# Editing a minibinder against GreA

The binder covers an exposed strand of the transcription elongation factor GreA from Conexibacter, along with the loop that follows it and a neighbouring helix. The surface mixes hydrophobic side chains, glutamates and free backbone groups. All structures and binding outcomes here are computed, and none has been measured.

Target sequence: MSTVANQQQLITREGYERLRAELDRLTTIQRRRVADDLRDARDDGSEPGENAGLAGLLDDQAALERRIEELRTTLSLVTVADPPALGVAGIGQRIRIRIGGGGPRDCQLVGPVEADPATGGISIVSPIGQALVGLRAGETVEVVTPGGIRVVELISVG

Starting binder, 80 residues: STVYPYPGMLIIVNRYEDNYVVSVRKGGSAIVIVAIVPKNPESIREAIELFRDLFRKDGKLTEEEFRNIERVLLELLREQ

Structure prediction before any mutation:
């Protein structure tokens, strides 16, 4: 069992619940479409598929099924992780950081499947996430990249 | 990951698809340096020079600490 594989499988409780809720929502939509199809099949002599935009409906159905399968696969592979001790940056913690001379940023450390720039979610397996895990407020880490060296400061945890 | 223990420091290498991530802990506390190193010889050599700058220019590393990091990076270079 590889430490890298375990980190790739981690998800926050919040993220797990969010993905589960999305799966439930999408399967509800799929069930309604099956019920509609059975109703249409029962009505002999009717024109099946008279709905406008049949090509769009088929594309939407394929996208729906693909997303459902992706969610099922993801949920079967992830492990919910608890945050570390209070005051220590780790999965699930909301943190405030500063990168270089820039202004402070509010972020959350999350599992890889939850990473999202729109929400400020930083994956624990990303380079910056790896630098932040284990830090306490006031601590800094040097980040060496092909573009040079930057200092990342953990301003606060919690 | 591969852990390289040295007196007063640990160097931890995580191998990802396109990168090595090299983490340095001093005194058993939090990580003090993280290097993201693409898996190719040019990038590994560049990383060595950046760590040398941390030793020579910035005083963030002792010479011994740099040499330990250099040794690990040279081992990664041989993987290429």

The binder's fourth strand pairs with the target's, with V32, V34 and I36 making backbone hydrogen bonds to target E142 and V144. From the binder's first helix, L50 and L54 pack against target I149. Each mutant is made from the current lead, initially the starting binder, and compared with it.

## I36M

The I36M mutant is predicted to bind less strongly than the current lead. Binder I36 packs against target P127 and pairs with the backbone of V144, whereas the methionine version cannot be docked reliably. A β-branched residue probably supports this strand better than a flexible one.

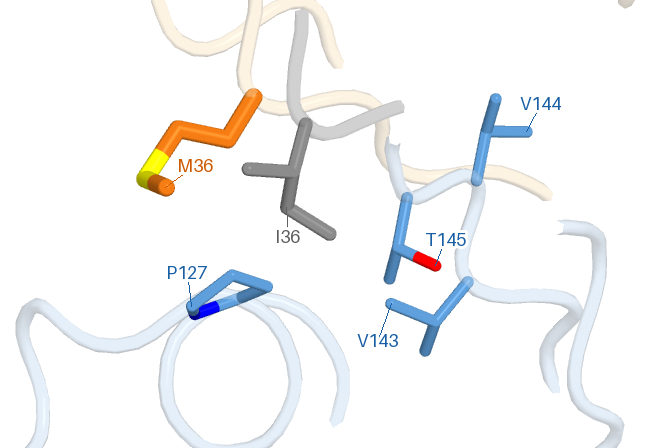
I36M beside target P127, V143, V144 and T145, with the old side chain gray, the new one orange and the target's residues blue. Dashes in these pictures mark polar contacts in a single prediction; the text goes by what most predictions agree on, which may be fewer bonds.

## S1V

For S1V, the computed effect on binding is unfavorable. The binder's N-terminal serine has no persistent contact with the target, yet valine leaves the placement of the binder uncertain. The contacts offer no explanation.

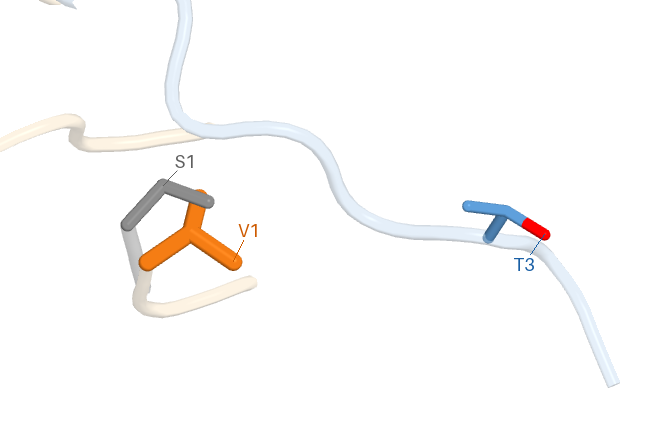
S1V shown with target T3.

## A30L

The modelled affinity of A30L appears lower than the current lead's. Binder A30, in a loop, only grazes target L135 and E139, and with leucine no convincing complex emerges. A larger hydrophobic group may be a poor neighbour for the glutamate.

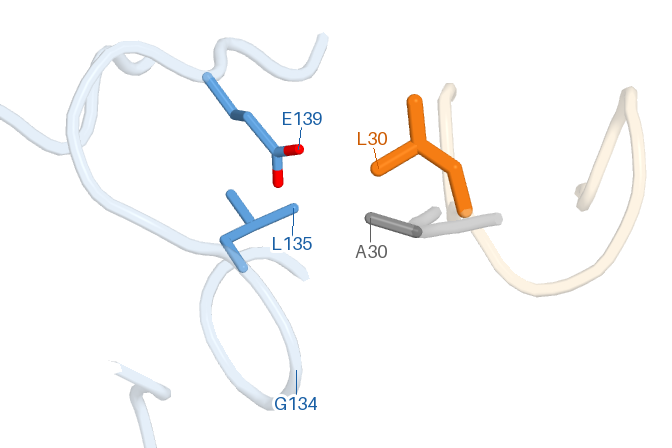
A30L near target G134, L135 and E139.

## A30K

A30K is predicted to bind more strongly than the current lead. Where alanine hardly reaches the target, lysine forms a salt bridge with E139. Binder V34 also gains packing on target P127, and binder E46 a hydrogen bond to the backbone of target G147. Given the leucine result, charge seems to matter more than size. A30K is carried forward.

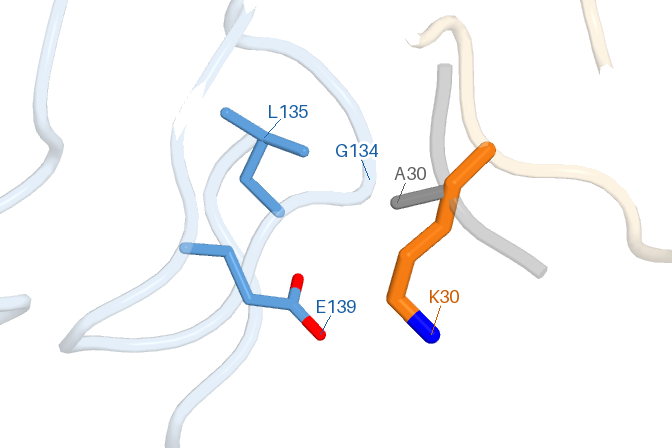
A30K near target G134, L135 and E139.

## L54V

L54V has an unfavorable predicted effect on binding. Binder L54 rests on target E142 and I149, while valine scarcely reaches either, and binder V34 and E46 lose their new contacts. The helix probably needs leucine's length to span the gap.

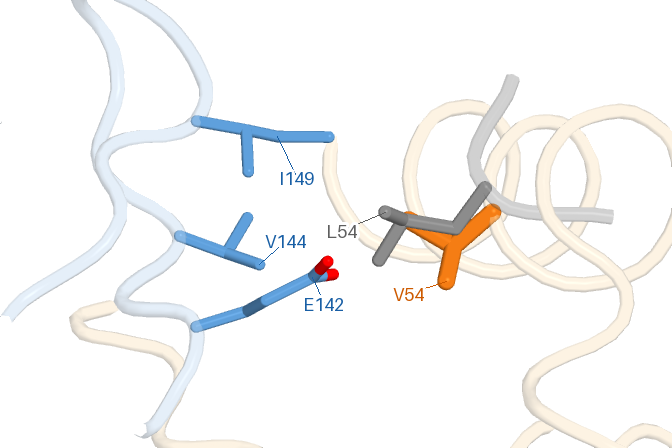
L54V opposite target E142, V144 and I149.

## V34W

The computed affinity of V34W is far below the current lead's. Binder V34 packs on target P127 and A131 in the middle of the strand pairing, and tryptophan gives no trustworthy arrangement of the two proteins. The rigid indole likely cannot fit without prying the strands apart.

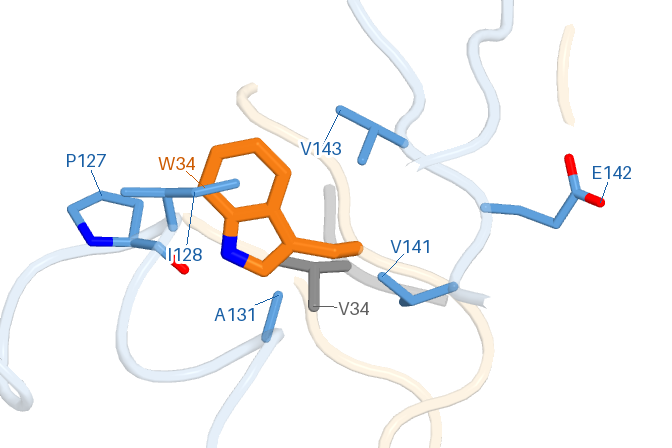
V34W among target P127, I128, A131, V141, E142 and V143.

## E46D

E46D is expected to bind about as strongly as the current lead. The shorter aspartate gives up the hydrogen bond from binder E46 to the backbone of target G147 and finds no lasting substitute. That bond seems to contribute little, and the lead keeps E46.

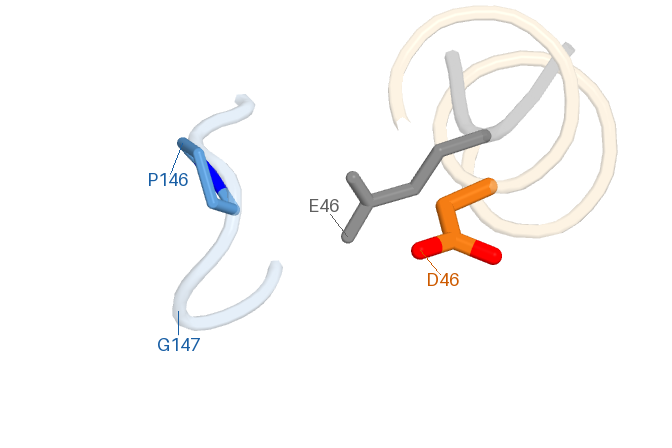
E46D beside target P146 and G147.

## K30S

For K30S, the modelled effect on binding is unfavorable. The lysine's salt bridge to target E139 disappears, and serine merely brushes G134 and L135. With alanine, leucine and serine all trailing lysine, a long positive side chain looks best suited here in this pose.

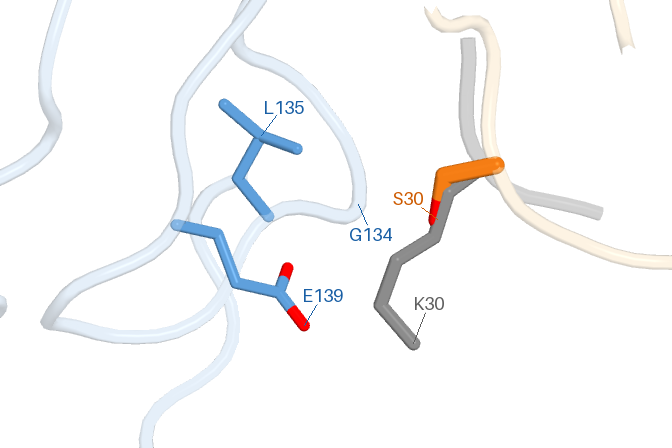
K30S near target G134, L135 and E139.

## K60W

The predicted affinity of K60W seems about level with the current lead's. Tryptophan removes the salt bridge between binder K60 and target E142 and makes no regular contact itself. The binder shifts, losing the bridge from K30 to target E139 among other contacts, but bringing its Y16 against target Q7, V125 and Q130. Gains may offset losses, and the edit is not kept.

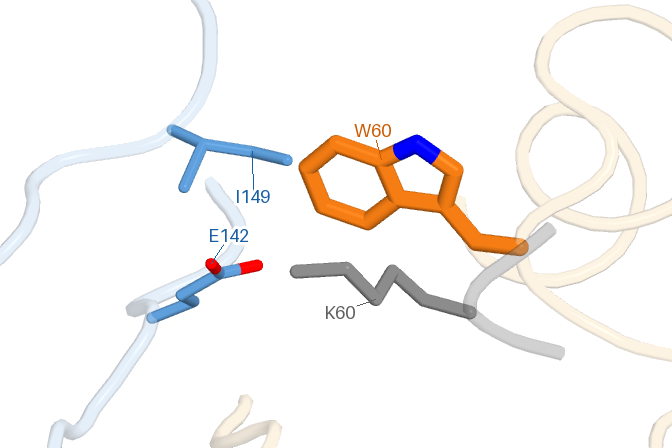
K60W beside target E142 and I149.

## D58N

D58N is predicted to bind about as well as the current lead. Binder D58 lies on the fringe, just brushing target I149, and asparagine has no consistent contact. The charge appears unimportant, and the lead is unchanged.

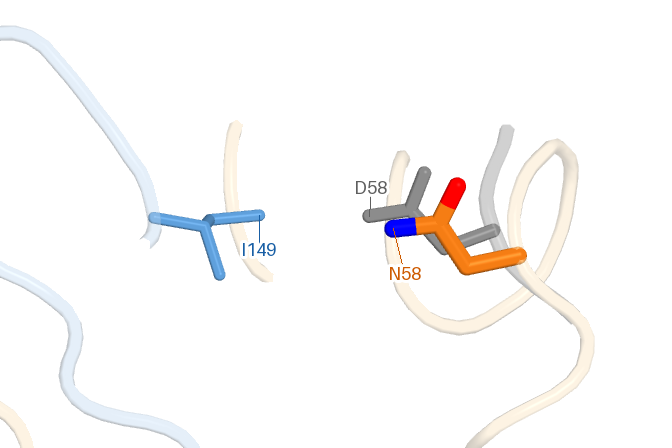
D58N shown with target I149.

## K60P

The computed effect of K60P on binding is essentially neutral. Proline in this binder loop packs against target E142 in place of the lysine's salt bridge. Two very different replacements now suggest that the bridge is dispensable, perhaps because solvent weakens exposed ion pairs. K60 stays.

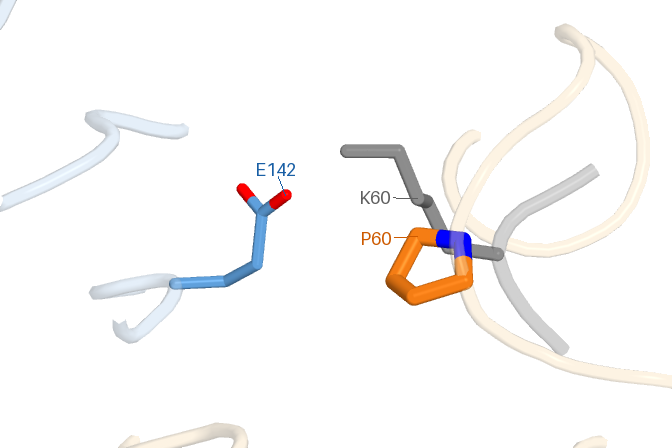
K60P beside target E142.

## P38D

The modelled affinity of P38D falls below the current lead's. Binder P38, on the pairing strand, packs against target P146, and aspartate does not hold that contact. Binder V21 and I36 also lose packing on target P127 and T145, respectively. The proline ring probably helps seat this end of the strand.

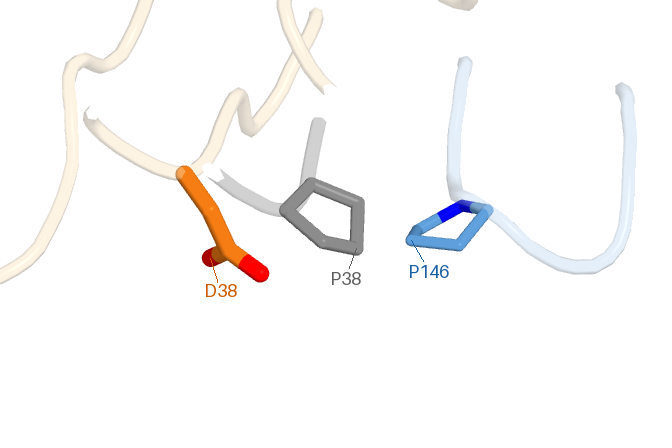
P38D opposite target P146.

## L50E

L50E is predicted to bind more strongly than the current lead. Binder L50 packs on target V144, G148 and I149, while glutamate lies along V144, T145 and P146, and the whole binder repositions. Its Y16 meets target Q7, its V21 moves from target P127 to Q130, and its R25 replaces K30 as the salt-bridge partner of target E139.

Glutamate can pack with its methylene groups while keeping its charge toward solvent. It makes no salt bridge here, so the gain may come largely from the new pose. L50E joins A30K in the lead.

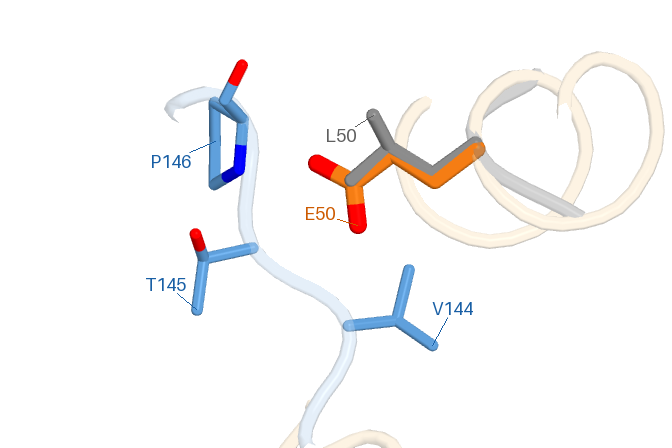
L50E beside target V144, T145 and P146, with the old binder laid onto the new pose.

## R25L

R25L has a strongly unfavorable predicted effect on binding. Binder R25, on the third strand, bridges to target E139 and hydrogen-bonds to the backbone of G134, despite the like charge of R136 nearby. Leucine can do neither, and the complex is no longer well defined. The arginine appears to anchor the shifted pose.

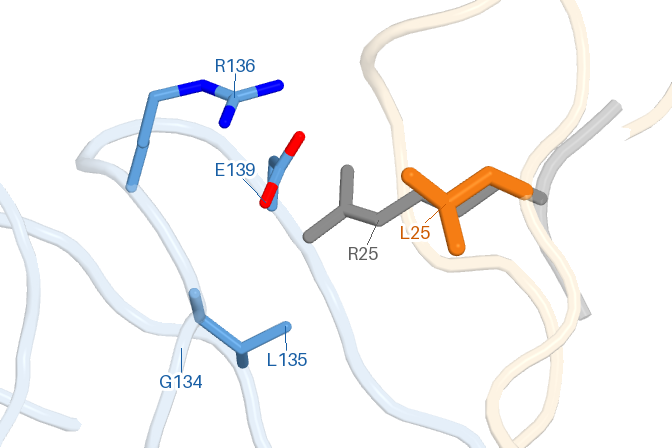
R25L near target G134, L135, R136 and E139, with the mutant laid onto the earlier design's pose.

## F51I

The computed affinity of F51I is much lower than the current lead's. Phenylalanine and isoleucine both touch target V144 only lightly, so direct contact does not explain the drop. The binder moves, however: Y16, V21 and R25 lose the contacts gained with L50E, and K30 returns to target E139. The aromatic ring may brace the binder's helix in a way that sustains the lead's pose.

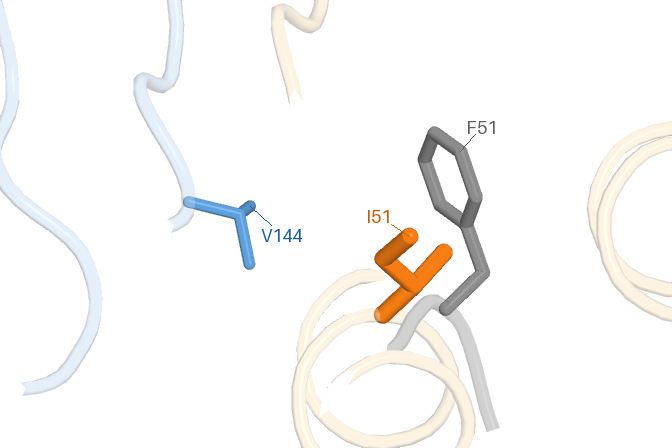
F51I beside target V144.

## R25E

R25E is expected to bind far less strongly than the current lead, and it yields no credible docking. Glutamate might have paired with target R136, but it would face the like charge of E139 and cannot replace arginine's hydrogen bond to the G134 backbone. As with leucine, losing arginine's positive, hydrogen-bonding tip is the likely cause.

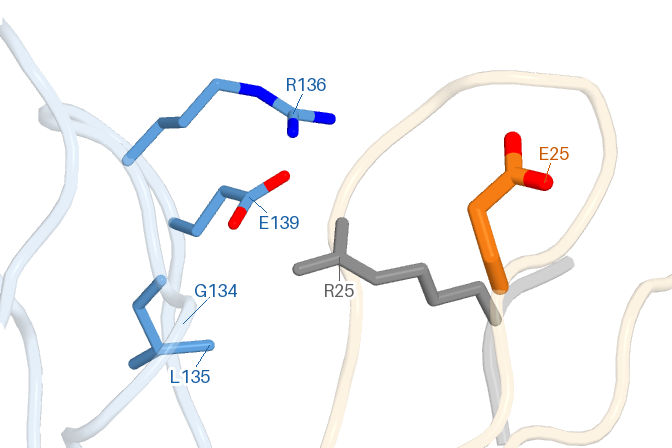
R25E near target G134, L135, R136 and E139, with the mutant laid onto the earlier design's pose.

## E50H

For E50H, the modelled effect on binding is very unfavorable. Binder E50 packs along target V144, T145 and P146, while histidine retains only V144. Binder K60 also comes off target I149, although binder I36 picks up target V143. Like leucine, histidine misses T145 and P146, which suggests that glutamate's fit along this loop matters more than polarity alone.

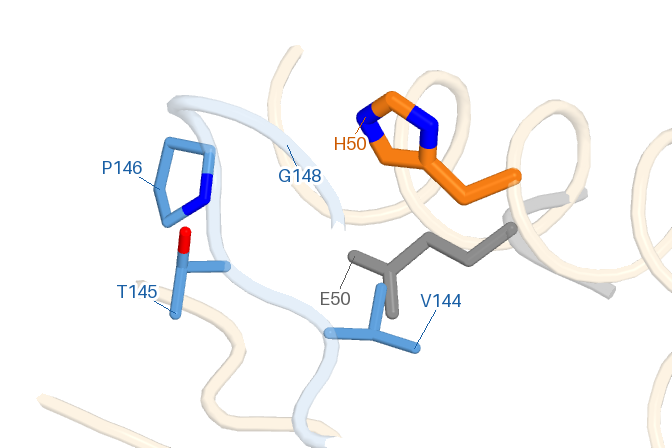
E50H beside target V144, T145, P146 and G148.

## V34K

The predicted affinity of V34K comes out higher than the current lead's. Lysine preserves valine's packing on target A131 and V141 and its backbone pairing with E142 and V144. It adds hydrogen bonds to the backbone of target Q130, A131 and V133, while binder E46 gains packing on target P146.

The end of a helix exposes carbonyl oxygens that an ammonium group can cap. A slender, flexible lysine can presumably thread through to them where tryptophan is too bulky. V34K is kept.

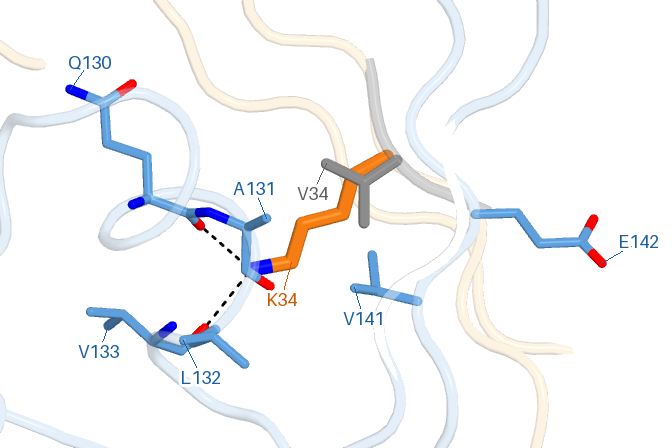
V34K among target Q130, A131, L132, V133, V141 and E142.

## What GreA asks of a binder

The best design carries A30K, L50E and V34K. It is predicted to bind far better than the starting binder, with a confidently modelled interface.

Final binder: STVYPYPGMLIIVNRYEDNYVVSVRKGGSKIVIKAIVPKNPESIREAIEEFRDLFRKDGKLTEEEFRNIERVLLELLREQ

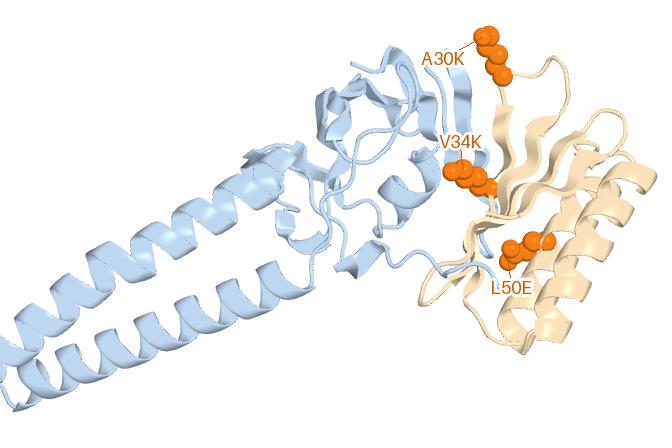
The whole final complex, with the target pale blue, the binder pale orange and the side chains that differ from the start as orange spheres.

The predictions favor a binder strand, here residues 30 to 34, paired with the backbone of target T140, E142 and V144. Binder position 34 suits a lysine that packs with its stem and caps the target helix with its tip. Position 25 calls for arginine to engage target E139 and the G134 backbone. Lysine is preferred at binder position 30, although it was tested before the pose shifted and finally packs on E139 without a salt bridge.

Around that strand, the models favor binder I36 against target P127 and Q130, and binder P38, tested only in the earlier pose. On the binder's helix they favor E50 along target V144 to P146, the aromatic F51, and L54 reaching target I149. Binder positions 46, 58 and 60 tolerate the replacements tried.

The predictions argue against a bulky ring at binder position 34, a hydrophobic or acidic residue at 25, histidine at 50, and smaller side chains at 51 or 54.